User: The target is an ATPase from a Bacteroidota bacterium.

Target sequence: MKAKAKRIIITGPESTGKSTLSKQLANYYQTIYLPEYARTYIENLNRHYNYNDLVKIAKMQIKLEKEFYEKANIFLFIDTGLIITKIWFQEVYNKYPAWLDEAIGDSLPEFYLMCNFDLPWKNDHVRENGSNERRKYLMNRYIQEIESYKVKYYNISGQGKKRLQKAIKYIDNHRKLIIND

Starting nanobody, numbered sequentially along the chain: DVQLVESGGGSVQAGGSLRLSCAASGKTLSLIAMGWFRQAPGKEREGVAAGRLLTGTTYYADSVKGRFTVSLDNAENTVYLQMNSLKPEDTALYYCAAEPGSFGSGLSRRFYAYWGQGTQVTVSS

Predicted complex (target, then binder):
């Protein structure tokens, strides 16, 4: 029976490169990553989502995390994770199913890698100052939720190969700390 | 909840210009996209122009590229549509739309949760 994999969740706001980093890390450590199920679900929906759609998304995410966890070698990299789903419930509906708290608590990662806004602004018709307030609001919500579960996170900045190398450094350093304890 | 209020509609001769605005109020910091849709009599509602509030990415229908410009005031939670070189086929009821979720954006109405009541644009020959 092989040793159980460790979960590492790559999280953060939209358009911060989470999926690319998740794939790159899985390739580097010769393991797998779980893509964001919500994206597939929403992109294939022919109507606007409702509360029950988020419930289905959350339940399928929990199922897929368990299935991928059994297949992963040393690490399972998870694109996005359930914290984002919980915040999504709260922002849109001001409520969420109570079982989601238990599910998050039962599947906590070793740590989170937080992808942040450091990509270029794509259009000069949208004022940067207003986007900073919205970006800060969103980042604070993610950080507060992660800290409520008492799990560490590391900020990931930069692009391309340097971004990947920084993530690898955090993972390898964290691994050394666990082993020495 | 979010409320959307459109303004700036009216009647104009072909070749003219109009500027639409839409202000969002309520729980606005969670919004990630805003945009404009239109519906002409007997036709389906179609996307015209939209933008993402976190990145500045914009989307335009092919029929309006080069003539219409969407702009977003992120601090005021307001989206604008500058409509130039108007044609009679631009006549429609124009709706503002907004989305608070984490996914999906573009010109499909299925990506937007909140809608205004619409403002009429009439372009005469």
């Amino acid at each position: 029976m092989k040793a159980k994999a460790k979960r590492i969740i790559i999280t953060g706001p939209e358009s911060t490169g989470k999926s690319t980093l998740s794939k790159q890390l899985a390739n580097y450590y010769q393991t797998i990553y779980l893509p964001e199920y919500a994206r597939t679900y929403i992109e294939n929906l022919n109507r606007h989502y409702n509360y029950n759609d988020l419930v289905k998304i959350a339940k399928m995410q929990i199922k897929l995390e368990k299935e991928f966890y059994e297949k992963a070698n040393i690490f399972l990299f998870i694109d996005t994770g359930l914290i984002i789903t919980k915040i999504w419930f709260q922002e849109v509906y001001n409520k969420y199913p109570a079982w989601l708290d238990e599910a998050i608590g039962d599947s906590l990662p070793e740590f989170y890698l937080m992808c942040n806004f450091d990509l270029p602004w794509k259009n000069d018709h949208v004022r940067e100052n207003g986007s900073n307030e919205r970006r800060k609001y969103l980042m604070n919500r993610y950080i507060q939720e992660i800290e409520s579960y008492k799990v560490k996170y590391y900020n990931i900045s930069g692009q391309g190969k340097k971004r990947l190398q920084k993530a690898i450094k955090y993972i390898d350093n964290h691994r050394k700390l666990i082993i020495n304890d | 909840d979010v409320q959307l209020v459109e303004s700036g509609g009216g009647s104009v001769q072909a070749g003219g210009s109009l500027r639409l605005s839409c202000a969002a109020s309520g729980k606005t910091l969670s919004l990630i996209a805003m945009g404009w849709f239109r519906q002409a009599p007997g036709k389906e509602r179609e996307g015209v122009a939209a933008g993402r509030l976190l990145t500045g990415t914009t989307y335009y229908a092919d029929s309006v590229k080069g003539r219409f410009t969407v702009s977003l005031d992120n601090a005021e939670n307001t989206v604008y549509l500058q409509m130039n070189s108007l044609k009679p086929e631009d006549t429609a009821l124009y709706y503002c739309a907004a989305e608070p979720g984490s996914f999906g954006s573009g010109l499909s109405r299925r990506f937007y949760a909140y809608w205004g009541q619409g403002t009429q644009v009439t372009v005469s020959s």

Advisor: All structures and binding outcomes discussed here are computed, not measured.

User: What happens with R110E and A113T in the binder's CDR3?

Advisor: The modelled interface deteriorates sharply, and the variant has no reliable pose. In the parent sequence, Arg110 hydrogen-bonds to the target backbone at Ile42, Glu43 and Leu45, while Ala113 rests against the target's His48. Glutamate cannot donate those bonds, a plausible cause, though the bulkier threonine may contribute.

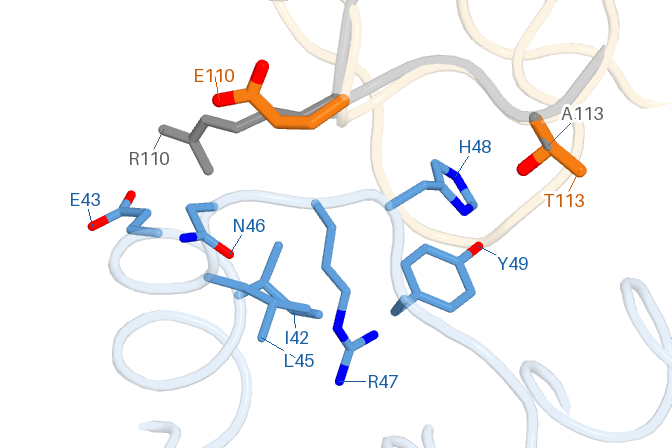
R110E and A113T are laid onto the parent pose near the target's Ile42, Glu43 and His48, with old side chains gray, new ones orange and target residues blue. Only one of the repeated predictions is pictured each time, with dashes for its possible hydrogen bonds; the text goes by what most predictions agree on, which may be fewer bonds.

User: How about L54S in CDR2 with S102T in CDR3?

Advisor: This pair also causes a severe deterioration, leaving no dependable pose. Leu54 normally packs against the target's Glu14, Phe117, Arg134 and Arg135, whereas Ser102 only grazes Glu14 and Trp88. Shrinking leucine to a polar serine probably matters more, but the replacements are not separated here.

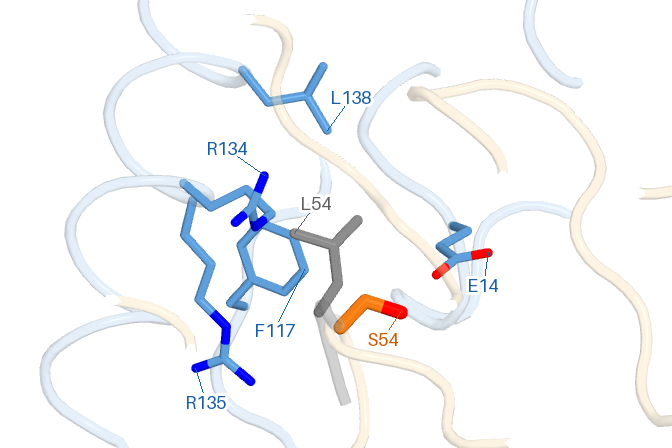
L54S is overlaid on the parent pose beside the target's Phe117, Arg134 and Arg135.

User: What does G56L do in CDR2?

Advisor: The modelled interface is essentially unchanged. Gly56 skims the target around Trp121 and Val126, and leucine finds no lasting contact. Neighbouring Thr55 loses its backbone hydrogen bond to the target's Lys122 at little apparent cost. The parent sequence stays.

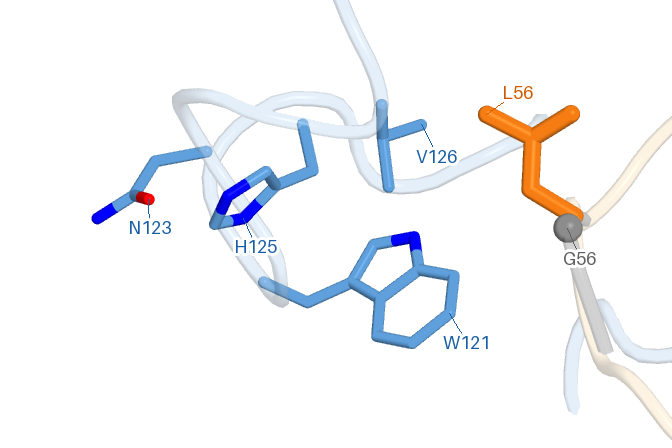
G56L is shown with the target's Trp121, Asn123 and Val126.

User: And two prolines in CDR3, E99P and G101P?

Advisor: They make the modelled interface deteriorate drastically, with no trustworthy pose. Glu99 packs against and hydrogen-bonds to the target's His48 and Tyr49, while Gly101 lightly touches Tyr49, Trp88 and Val92. Proline lacks glutamate's polar tip, and three consecutive prolines, counting the binder's Pro100, could lock the loop into an unsuitable shape.

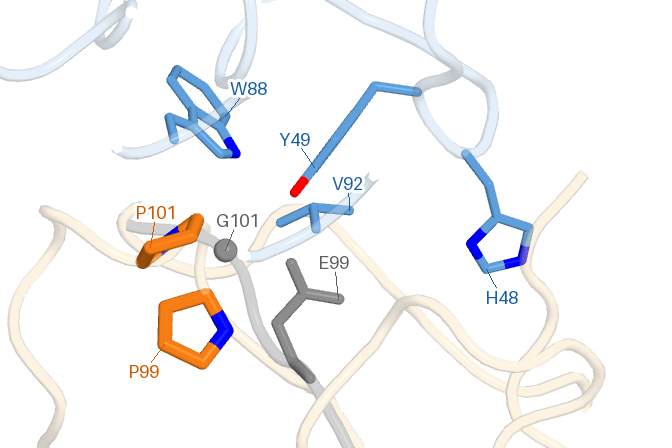
E99P and G101P appear with the target's His48, Tyr49, Trp88 and Val92.

User: What about L54G alone?

Advisor: The deterioration is large, and no convincing pose emerges. Glycine removes the side chain that lay against the target's Phe117 and the two arginines, Arg134 and Arg135. Since this is the only replacement, it suggests that Leu54 is an anchor.

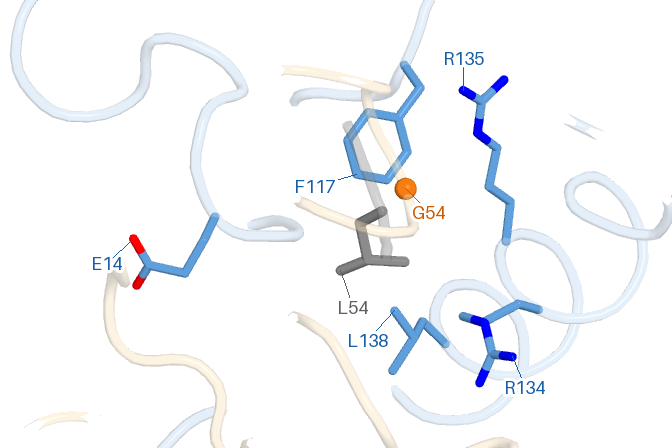
L54G is shown beside the target's Phe117, Arg134 and Arg135.

User: How does S102D fare?

Advisor: The modelled interface holds about level. Where serine made only glancing contact, aspartate packs against the target's Glu14 and hydrogen-bonds to its backbone, but also brings two negative charges together. Elsewhere, the binder's Leu72 gains a backbone bond to Arg127, while its Lys27, Ser30 and Leu54 lose some contacts. These effects may cancel, and the replacement is not kept.

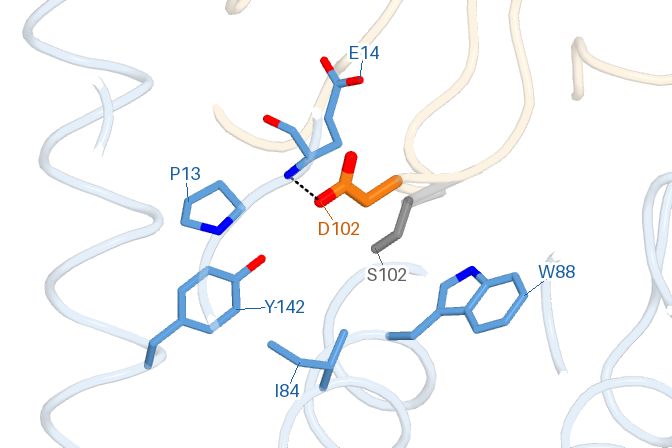
S102D is shown near the target's Glu14 and Trp88.

User: What follows from K27Y in CDR1 and T58H in CDR2?

Advisor: The modelled interface deteriorates so far that the binder's placement becomes uncertain. Lys27 forms a salt bridge with the target's Glu91 and hydrogen-bonds to Asn94 and the backbones of Gln90 and Glu91. Thr58 merely brushes Asn123. Losing the positive amine is the likelier cause, although histidine cannot be excluded.

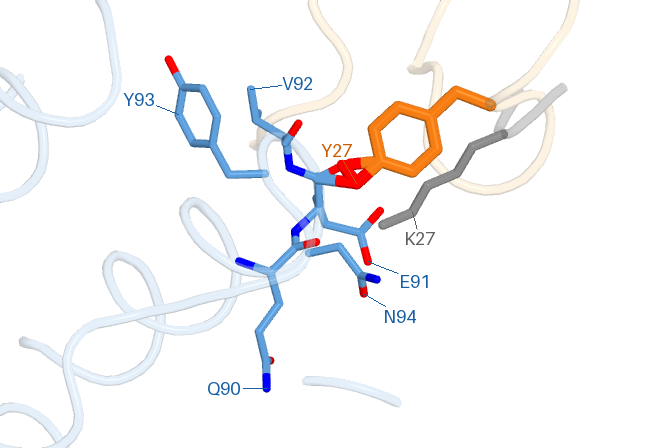
K27Y is shown with the target's Gln90, Glu91 and Asn94.

User: And T28D with L29Q, both in CDR1?

Advisor: Here the modelled interface deteriorates heavily, without a credible pose. Both original residues hydrogen-bond through their backbones to the target's Arg134, and Leu29 also packs on Tyr137. Polar glutamine may suit that aromatic ring poorly, or the pair may disturb the loop's backbone.

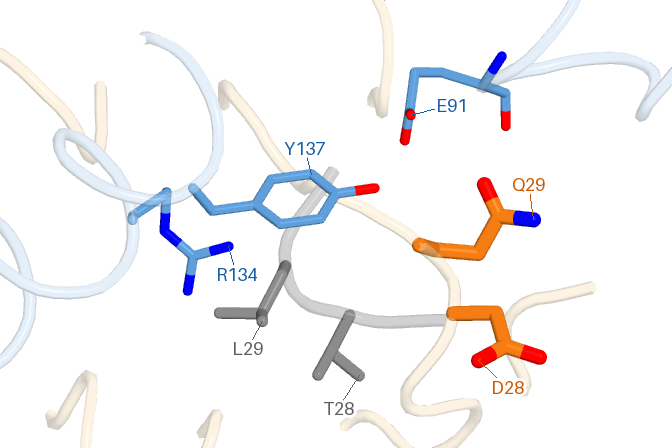
T28D and L29Q are laid onto the parent pose by the target's Glu91, Arg134 and Tyr137.

User: What do L54I and E99S do together?

Advisor: The modelled interface clearly deteriorates. Isoleucine keeps the packing on the target's Phe117, Arg134 and Arg135 and adds Leu119, but loses Glu14 and the backbone bond to Arg135. Serine, shorter than glutamate, no longer holds His48 or Tyr49. The pose shifts, and new hydrogen bonds from the binder's Arg52 and Arg109 apparently fail to compensate. Either replacement could be responsible.

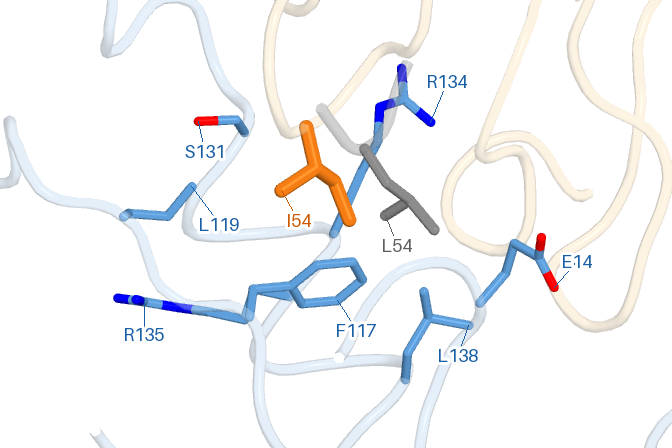
L54I is shown among the target's Phe117, Leu119, Arg134 and Arg135.

User: What about G101M in CDR3?

Advisor: The modelled interface improves distinctly. Glycine hardly reached the target, whereas methionine packs against its Trp88 and Glu91. The binder's Phe103 also gains a backbone hydrogen bond to Arg39. A flexible, nonpolar side chain probably fills spare room beside the tryptophan ring. This variant becomes the parent sequence.

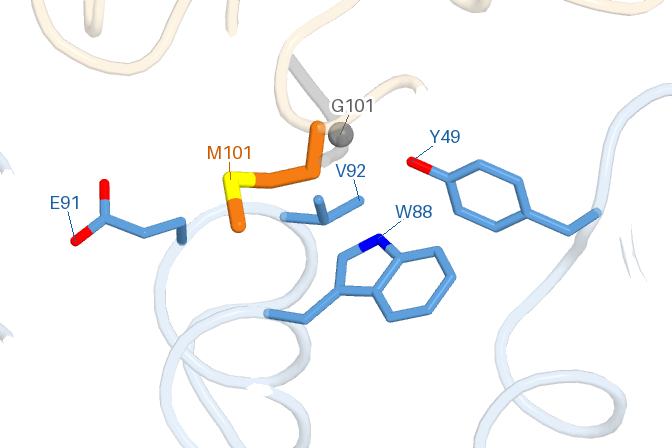
G101M is shown with the target's Trp88, Glu91 and Val92.

User: How do R110K and A113G affect it?

Advisor: They bring a clear improvement. Lysine preserves arginine's hydrogen bonds to the target backbone at Glu43 and Leu45 and its packing on Asn46 and Arg47, giving up the bond to Ile42. Gly113 trades alanine's packing on His48 for a backbone hydrogen bond, perhaps because it can approach more closely. Neither earns the credit alone, and both enter the parent sequence.

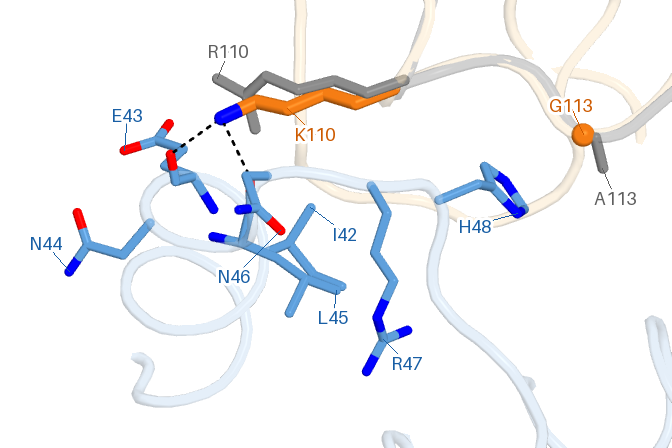
R110K and A113G appear alongside the target's Glu43, Leu45 and His48.

User: And F103P with Y114K, also in CDR3?

Advisor: The modelled interface plainly improves. Like phenylalanine, proline packs against the target's Ala38, Arg39 and Trp88. It loses Glu36 but picks up Ile42 and a backbone bond to Arg39, which the parent sequence at this point lacks. Tyr114 only grazed Val92, and lysine makes no stable contact. The binder's Ser30 also gains a hydrogen bond to Glu91. Proline's compact ring may steady the loop, though its effect is not isolated. Both replacements are carried forward.

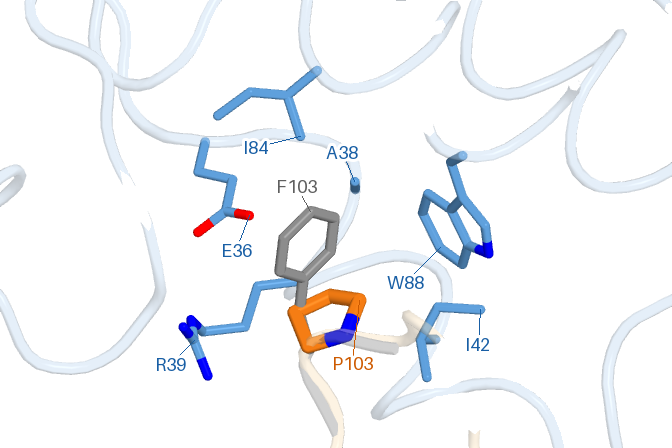
F103P is shown against the target's Ala38, Arg39, Ile42 and Trp88.

User: What comes of S102Q and F111Y?

Advisor: With these, the modelled interface deteriorates noticeably. Glutamine packs on the target's Tyr49 and Trp88, as Ser102 now does. Tyrosine exchanges Phe111's packing on Ile42 for a hydrogen bond to Glu43. Meanwhile, the binder's Ser30 and Pro103 lose their hydrogen bonds, and Leu54 loses contact with Glu14. One new polar contact seems insufficient to repay these losses, so the parent sequence stays.

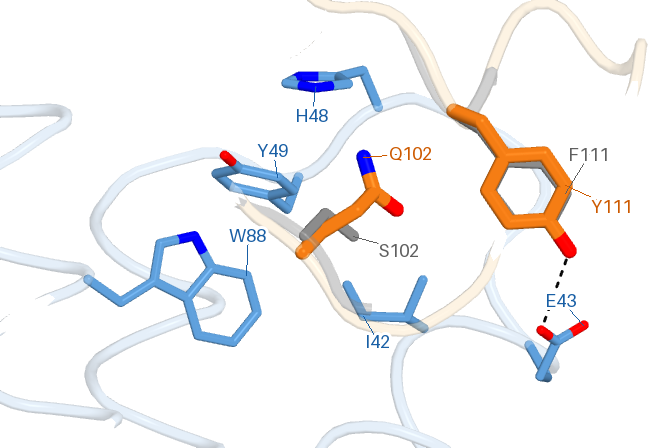
S102Q and F111Y appear with the target's Ile42, Glu43, Tyr49 and Trp88.

User: How about L53T in CDR2 with M101L?

Advisor: There is little net change. Threonine largely gives up Leu53's packing on the target's Arg134, while the binder's Asn74 gains contact there. Leu101 keeps methionine's present contacts with Ile87, Trp88 and Glu91, swapping Val92 for Leu138. That patch may accept either nonpolar side chain, but the variant is not adopted.

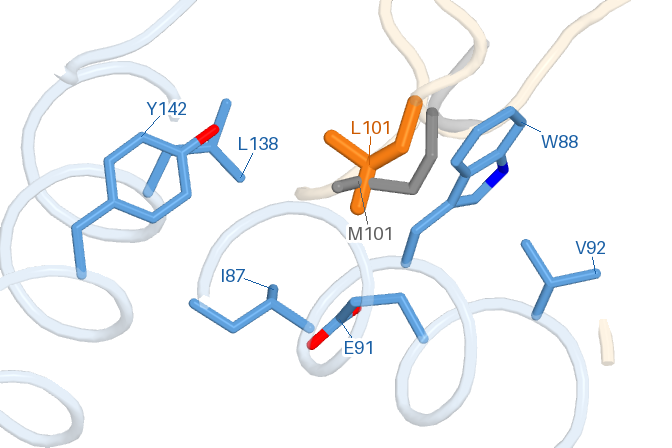
M101L is shown among the target's Ile87, Trp88, Glu91 and Leu138.

User: What happens with L54V and the CDR3 replacement Y112R?

Advisor: A steep deterioration follows. Valine retains the target's Phe117, Arg134 and Arg135, but loses leucine's contacts with Glu14 and Leu138 and its backbone bond to Arg135. Tyr112 scarcely touched His48, whereas arginine packs on Ile42 and Tyr49 and bonds to the Ile42 backbone. The binder's Glu99 loses His48, and Thr55 loses its bond to Lys122. Valine may be too short, or arginine may displace CDR3.

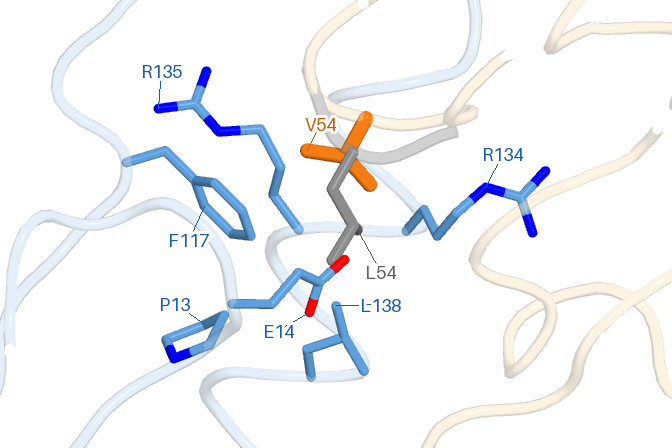
L54V is shown with the target's Glu14, Phe117, Arg135 and Leu138.

User: And T28P in CDR1?

Advisor: The modelled interface deteriorates greatly. Thr28 now only brushes the target's Arg134, and proline makes no persistent contact, so direct contacts explain little. However, the pose shifts, and the binder's Lys27 loses hydrogen bonds to Asn94 and the Glu91 backbone, despite new packing by Ser30 and Leu31. Proline probably distorts the loop that positions this lysine.

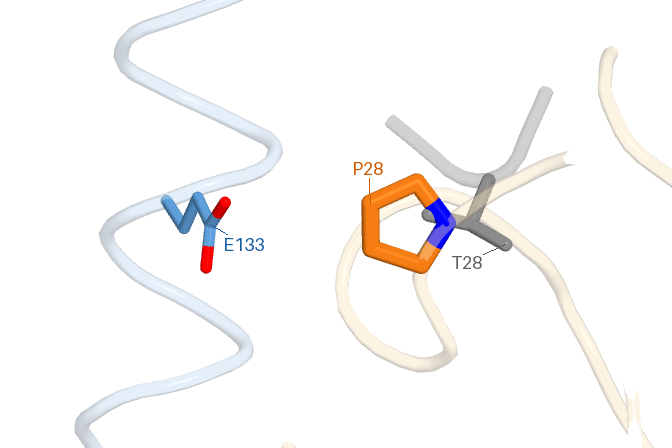
T28P is shown with the target's Glu133.

User: Which design comes out best overall?

Advisor: It is the one carrying G101M, F103P, R110K, A113G and Y114K, all in CDR3. Its modelled interface is greatly improved over the start and is predicted with confidence.

Final sequence: DVQLVESGGGSVQAGGSLRLSCAASGKTLSLIAMGWFRQAPGKEREGVAAGRLLTGTTYYADSVKGRFTVSLDNAENTVYLQMNSLKPEDTALYYCAAEPMSPGSGLSRKFYGKWGQGTQVTVSS

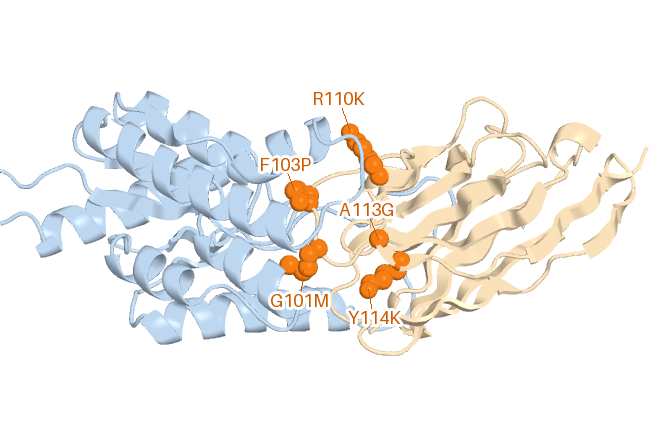
The final complex shows the target in pale blue and the binder in pale orange, with side chains that differ from the start as orange spheres.

User: What does this target want from a binder?

Advisor: The predictions favor contacts from all three loops. In CDR1, they favor Lys27 donating hydrogen bonds around the target's Glu91, and nonpolar Leu29 against Tyr137. In CDR2, they favor Leu54 against Phe117, Arg134 and Arg135. Every variant replacing that leucine deteriorates, although only glycine is tested alone.

In CDR3, the best-supported gain is a nonpolar side chain at 101 beside the target's Trp88, with methionine favored and leucine apparently tolerated. Evidence from paired replacements also favors Glu99 reaching His48 and Tyr49, a small residue at 102, compact Pro103 near Arg39, a positive hydrogen-bond donor at 110 facing the backbone of Glu43 and Leu45, Phe111 on Ile42, and Gly113 beside His48.

The predictions argue most directly against removing the side chain at 54 or placing proline at 28. Less certainly, they disfavor an acid at 110, losing Lys27 or Glu99, and prolines flanking Pro100.